A nanobody against the sulfur carrier subunit of molybdopterin synthase

The surface that this nanobody covers is a largely hydrophobic patch of beta strands and adjoining loops, with a few acidic side chains among them. It belongs to the molybdopterin synthase sulfur carrier subunit from Hypocreomycetidae. All structures and binding effects described here are predicted by computation, and none has been measured.

Target sequence: MSATAASTGQCTVLYFAAASSYTGRESETFPAPVPLAQLLAAVERRHPGIRARVLDSCLVTVNLDYVDVPQPGIDDAGVVIQAADEVAIIPPVSSG

Starting nanobody: EVQLVESGGGLVQPGRSLTLSCAASGFDVGTHLTGWYRQAPGKQRELVAAILGDYMIYADSVKGRFTISRDNAKNSIYLQMNSLRPEDTALYYCAAASRLYGIGRGYWGQGTQVTVSS

Here is the predicted structure of the unmutated complex.
Amino acid sequence: MSATAASTGQCTVLYFAAASSYTGRESETFPAPVPLAQLLAAVERRHPGIRARVLDSCLVTVNLDYVDVPQPGIDDAGVVIQAADEVAIIPPVSSG
Amino acid sequence: EVQLVESGGGLVQPGRSLTLSCAASGFDVGTHLTGWYRQAPGKQRELVAAILGDYMIYADSVKGRFTISRDNAKNSIYLQMNSLRPEDTALYYCAAASRLYGIGRGYWGQGTQVTVSS
């Protein structure tokens, strides 16, 4: 597979519930295109510890489609996130 | 079958307000991630606001001006748009994430046009 030659935009990550509390943000932008596994790694780099506290237990949507959350590792890159895509991080419901 | 029907769009002057409504059928808005997206001519579709349970998220460009809400009894979501600006001009879509494994993608309405112009 050839590497992506040009990144021409940004995608948006939406942080719900505990994800918002952990990051201190409701949303954040990242360069795209980017495979989902690499996007989540970038989120972890910006917010150290978030994988163990939030991402390991969350659901993820891309443009309102639920997707599998890739395990850490480069050989399971997941769906490629395009420019202008939105990726929602949805931890388990805390109330209820 | 699932339907999302938007209403409330129109032509308004800058600084005015509009309320968009989205009536859903075929699923319960209270249990699904739902929201509003918009697409201006020549631009990519962008998220405006989303709601799941009691959590709401807004695009930075609309924070403080737009409010998303839900009425479970009417199975509807709303977008209150205040202090409208020409850059808010777009086709606004109601959308919801699917929770049905293996059945389909998210649900989308047909859109309602909002035009902000003097």
């Amino acid at each position: 597979m050839s590497a992506t030659a040009a990144s021409t935009g940004q995608c948006t990550v939406l942080y719900f519930a505990a994800a918002s509390s952990y990051t201190g943000r409701e949303s954040e932008t990242f360069p795209a295109p980017v495979p989902l596994a690499q996007l989540l790694a970038a989120v972890e780099r910006r917010h150290p510890g978030i994988r163990a506290r939030v991402l390991d237990s969350c659901l993820v949507t891309v443009n309102l489609d639920y997707v599998d959350v890739p395990q850490p590792g480069i050989d399971d890159a997941g769906v490629v996130i395009q420019a202008a895509d939105e990726v929602a991080i949805i931890p388990p419901v805390s109330s209820g | 079958e699932v339907q999302l029907v938007e209403s409330g769009g129109g032509l308004v002057q800058p600084g005015r307000s509009l309320t968009l409504s989205c009536a859903a059928s075929g699923f319960d808005v209270g249990t699904h991630l739902t929201g509003w997206y918009r697409q201006a001519p020549g631009k990519q579709r962008e998220l405006v606001a989303a709601i799941l349970g009691d959590y709401m998220i807004y695009a930075d460009s609309v924070k403080g001006r737009f409010t998303i809400s839900r009425d479970n009894a009417k199975n509807s979501i709303y977008l209150q748009m205040n202090s409208l600006r020409p850059e808010d001009t777009a086709l606004y879509y109601c959308a919801a994430a699917s929770r049905l494994y293996g059945i389909g993608r998210g649900y989308w309405g047909q859109g309602t046009q909002v035009t902000v112009s003097s």

Residues are numbered sequentially along each chain, without an antibody numbering scheme. At the start, the binder's CDR2 lies against target L14, F16, A17 and E26, while CDR3 meets the target loop of L64, D65 and Y66. Binder L33 in CDR1 spans the two areas, touching target F16 and L64. Each variant is compared with the reference, the best design so far, which is initially the starting nanobody.

The variant L52M/A95M is computed to be unfavorable. In the reference, binder L52 rests on target F16 and binder A95 only grazes target L64. The variant cannot be placed reliably on the target, and the loss cannot be assigned to either substitution alone.

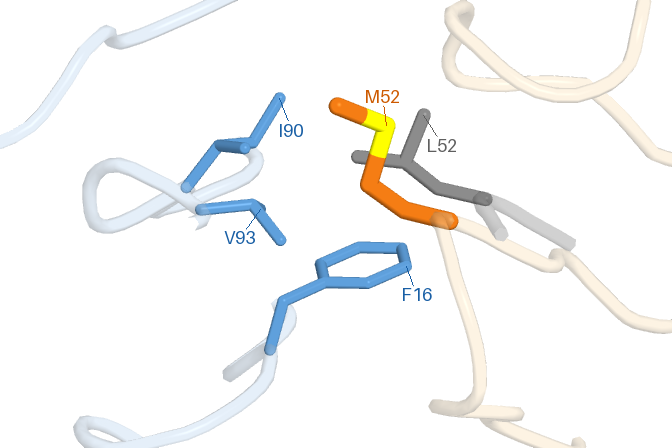
L52M is shown with target F16, I90 and V93, with the old side chain gray, the new one orange and target residues blue. Only one of the repeated predictions is pictured each time, with dashes for its possible hydrogen bonds; only those that persist from model to model count as bonds in the text.

G53L/Y55S gives a predicted gain and becomes the reference. Binder G53 has no stable contact, whereas leucine reaches target V93. At binder position 55, tyrosine packing against target A17 gives way to a serine hydrogen bond with that residue's backbone. The new contacts appear to outweigh a lost salt bridge between binder K63 and target E26, though the share of each substitution is unknown.

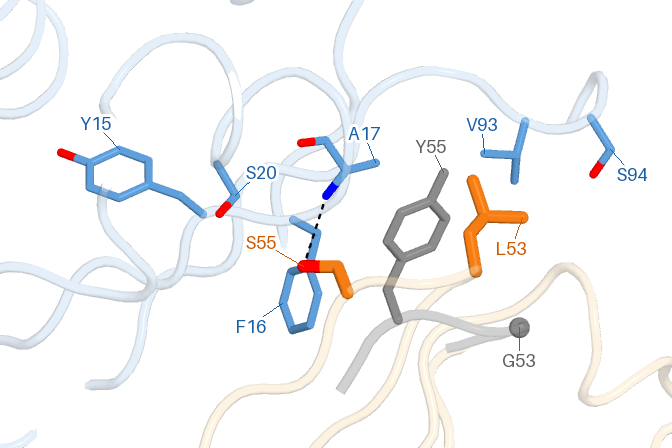
G53L/Y55S is shown with target F16, A17, S20 and V93.

With S55E, the result is a predicted loss. Glutamate keeps the hydrogen bond to the target A17 backbone and adds packing against target F16 and A17, but binder W108 loses contact with target L64. The cost may lie in holding a charged group beside nonpolar residues, where serine makes the bond without a charge.

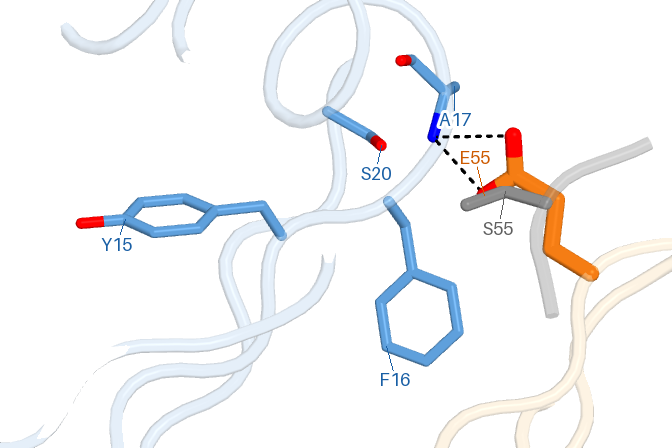
S55E appears beside target Y15, F16, A17 and S20.

I51F is computed to be strongly unfavorable. Binder I51 makes only marginal contact with target F16, and the variant has no dependable binding pose. The larger ring may disturb the packing that supports CDR2.

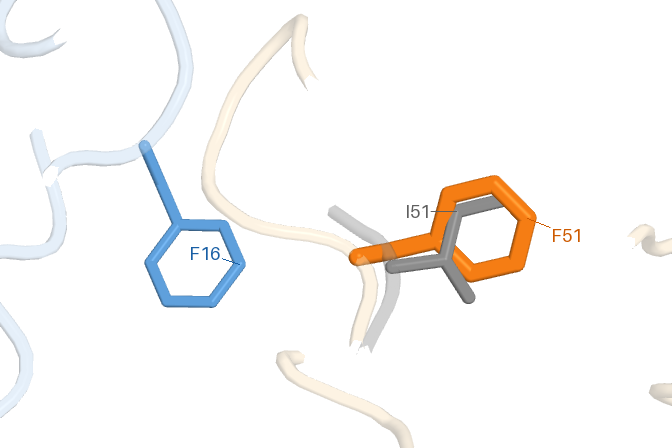
I51F is laid onto the reference pose, with target F16 drawn.

G106S leaves predicted binding about the same. Serine retains the hydrogen bond from the binder backbone to target D65, adds another to that aspartate and leans on target L64. The site evidently has room for a small polar side chain, but the added contacts bring no clear benefit, and glycine stays.

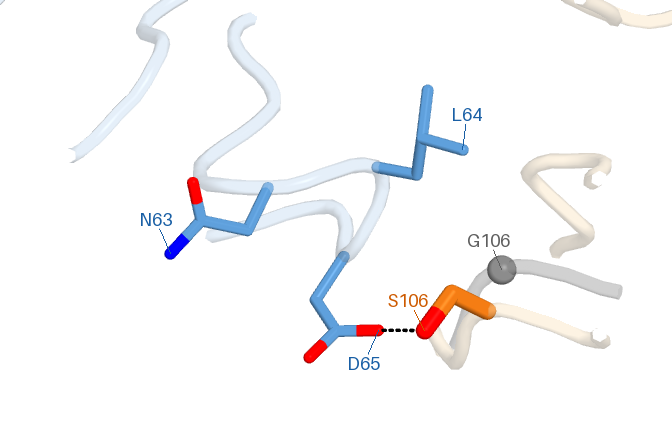
G106S is shown with target N63, L64 and D65.

L52Y is computed to be favorable and is carried forward. Like leucine, tyrosine lies against target F16 and I90, but it also reaches target V93 and forms a hydrogen bond to the backbone of target P91. It probably suits this site because the ring covers hydrophobic surface while the hydroxyl finds a polar partner at the edge.

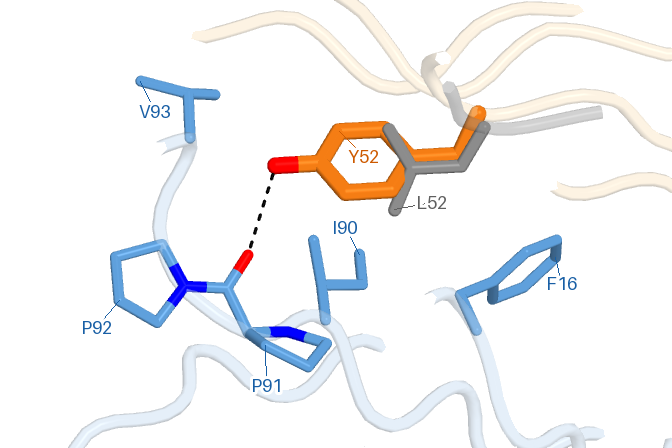
L52Y appears among target F16, I90, P91, P92 and V93.

A96W brings a predicted loss. Alanine and tryptophan alike only brush target L64 from this position in CDR3, so the contacts do not explain the result.

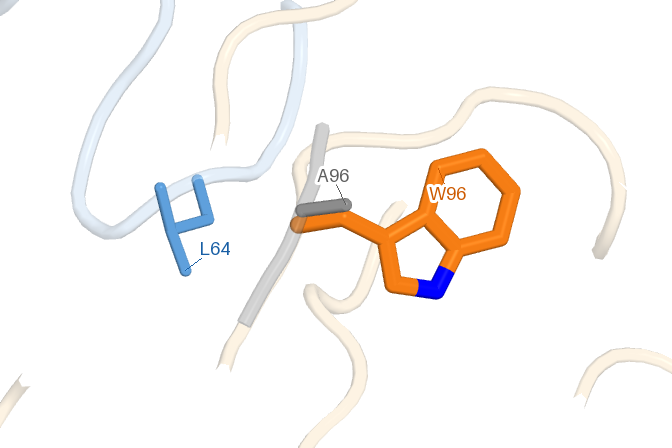
A96W is shown with target L64.

For A97S, the computed effect is neutral, and alanine is retained. Serine keeps contact with target Y66 and exchanges packing against target L64 for a hydrogen bond to its backbone, while binder R99 gains contact with target L59. The new interactions seem roughly to replace the one given up.

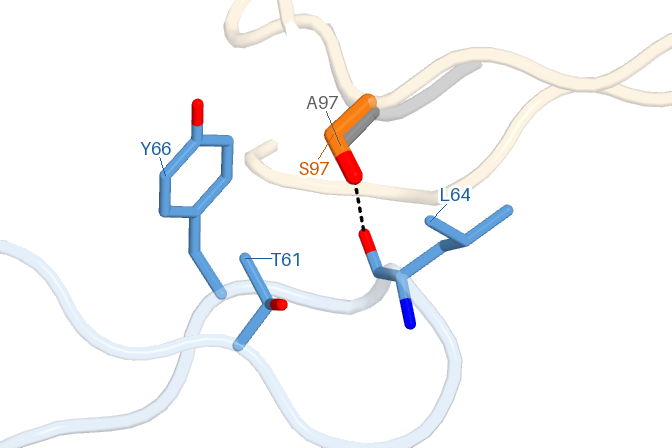
A97S appears beside target T61, L64 and Y66.

I57Y yields a predicted gain and enters the reference. This CDR2 position still covers target L14 and F16, but now touches target S27 in place of E26, and binder L47 loses its contact with target L14. A broad aromatic ring may fit these strands better than branched isoleucine does.

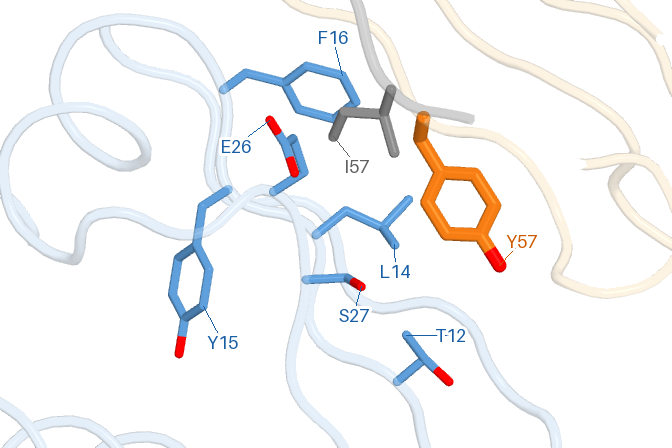
I57Y is shown with target L14, F16, E26 and S27.

The substitution G106D is computed to be unfavorable. The binder's backbone hydrogen bond to target D65 disappears, and the new carboxylate sits close to that aspartate. Since serine is tolerated here, repulsion between like charges is a likelier cause than the mere presence of a side chain.

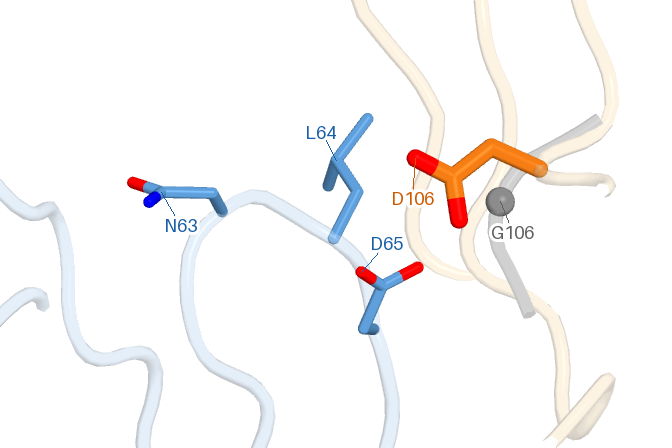
G106D appears beside target N63, L64 and D65.

M56I makes no appreciable difference to predicted binding and is not kept. Binder M56 skims target F16 and E26, and isoleucine skims only E26. Although its CDR2 neighbors both engage the target, this side chain seems to contribute little.

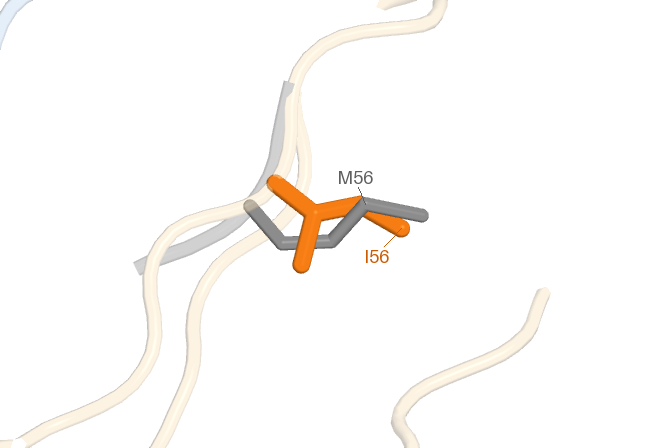
M56I is shown, with no target residue near enough to draw.

A97K/G104F produces a large predicted loss. In the reference, binder A97 sits against target L64 and Y66, and binder G104 shares a backbone-to-backbone hydrogen bond with target Y66. No trustworthy pose emerges for the variant. Lysine may crowd the target loop, or phenylalanine may distort a backbone shape that depends on glycine, but the two effects cannot be separated.

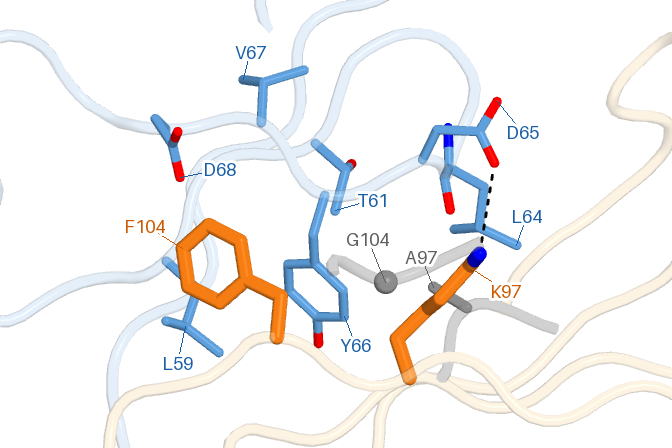
A97K/G104F is shown with target L59, T61, L64, D65 and Y66.

A97P is computed to be unfavorable. Proline keeps the contacts with target L64 and Y66 and adds target T61, so lost packing is not the explanation. Unlike alanine and serine, it restricts the backbone and lacks an amide hydrogen, which may strain the base of CDR3.

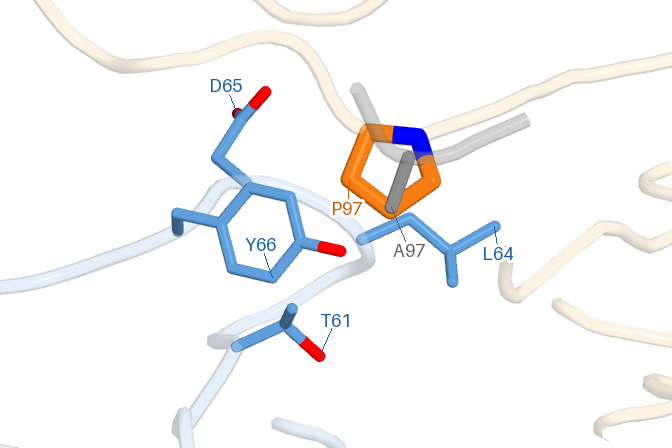
A97P appears among target T61, L64, D65 and Y66.

With A95Y comes a large predicted loss. Where alanine scarcely reaches target L64, tyrosine presses against it and hydrogen bonds to target D65, but the nanobody shifts. Binder Y52 leaves target F16 and P91 for L59, binder L47 moves from target E86 to L64, and binder L33 picks up target Y66. The bulky ring appears to gain its local contacts at the expense of the fit of CDR2.

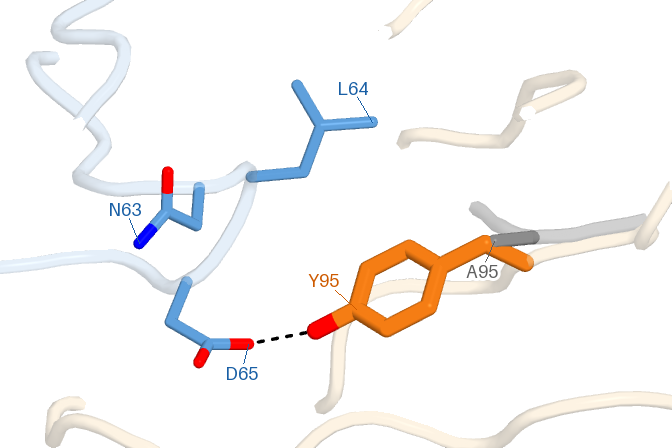
A95Y is shown with target N63, L64 and D65.

S98W is computed to be neutral, and the reference stands. Tryptophan, like serine, hardly meets target Y66, so its large surface goes mostly unused. Elsewhere, binder L53 loses contact with target V93.

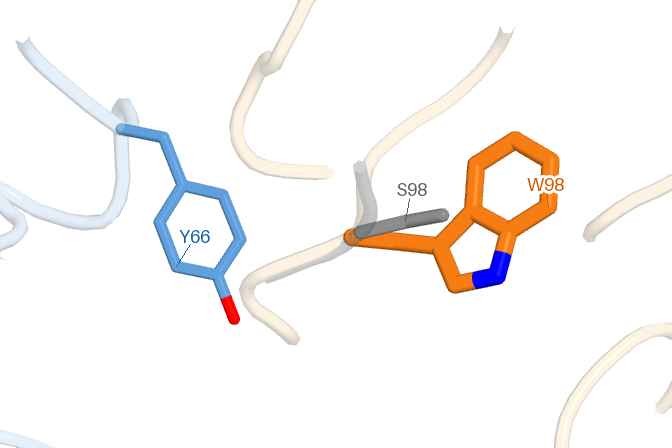
S98W appears beside target Y66.

R99L leaves predicted binding essentially unchanged and is not adopted. Binder R99 lies against target Y66, whereas leucine finds no lasting partner. A new hydrogen bond from the backbone of binder L47 to target E86 may compensate, or the arginine contact may simply be worth little.

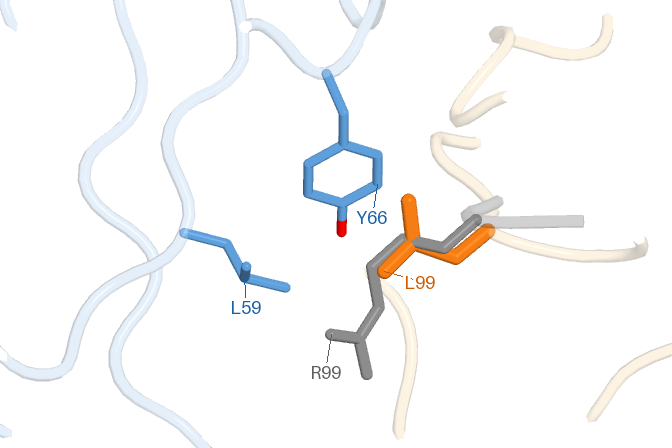
R99L is shown with target L59 and Y66.

S98V gives a predicted gain and is kept. Valine has the same glancing contact with target Y66 as serine, and binder L53 again parts from target V93, so the contacts do not account for the gain. One possibility is that a beta-branched residue steadies the CDR3 backbone in a way that serine and tryptophan do not.

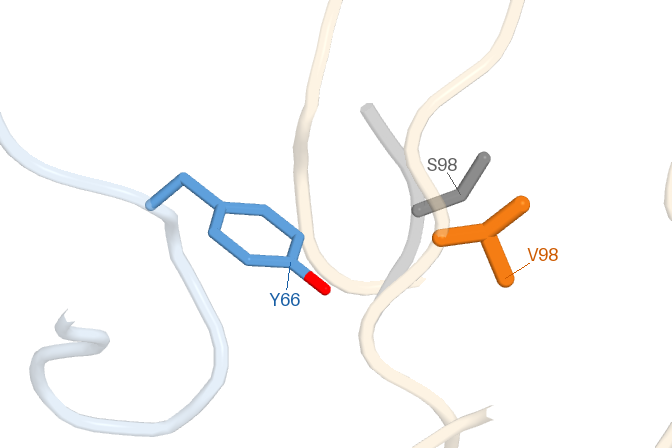
S98V appears beside target Y66.

The best design of the series carries L52Y/G53L/Y55S/I57Y/S98V. It shows a large predicted gain over the start, and its interface is modelled with confidence.

Final sequence: EVQLVESGGGLVQPGRSLTLSCAASGFDVGTHLTGWYRQAPGKQRELVAAIYLDSMYYADSVKGRFTISRDNAKNSIYLQMNSLRPEDTALYYCAAAVRLYGIGRGYWGQGTQVTVSS

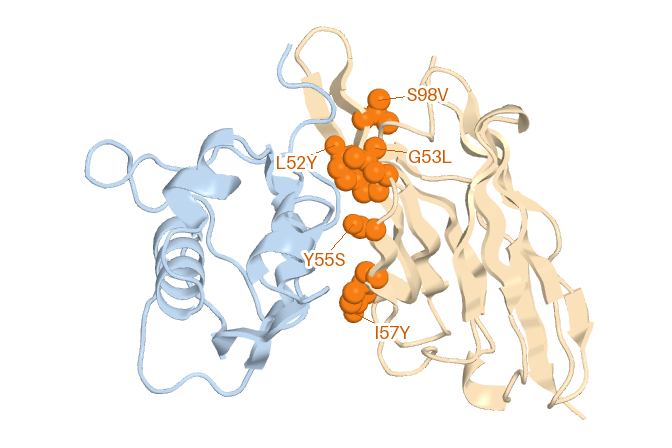
The whole final complex is shown with the target pale blue, the binder pale orange and the side chains that differ from the start as orange spheres.

The predictions favor a binder that covers the hydrophobic surface around target F16 with aromatic side chains. Binder Y52 spans target F16, I90 and V93 and bonds to the P91 backbone, while binder Y57 covers target L14, F16 and S27. Beside them, small, uncharged binder S55 bonds to the target A17 backbone, although its advantage over tyrosine is seen only together with G53L.

At the target loop from L64 to Y66, the predictions favor a close approach by small residues. Alanine or serine suits binder position 97, and glycine or serine suits 106, with backbone hydrogen bonds securing the loop. Binder L33, Y37 and W108 all meet target L64 in the final model, though none is varied here. Valine is preferred at binder position 98, apparently for an indirect reason.

The predictions argue against negative charge at binder positions 55 and 106, proline at 97, and large aromatic residues at 51, 95 and 96, where the original side chains hardly reach the target. Added contacts alone do not ensure a predicted gain, and the favored designs keep both target F16 and the target L64 loop engaged.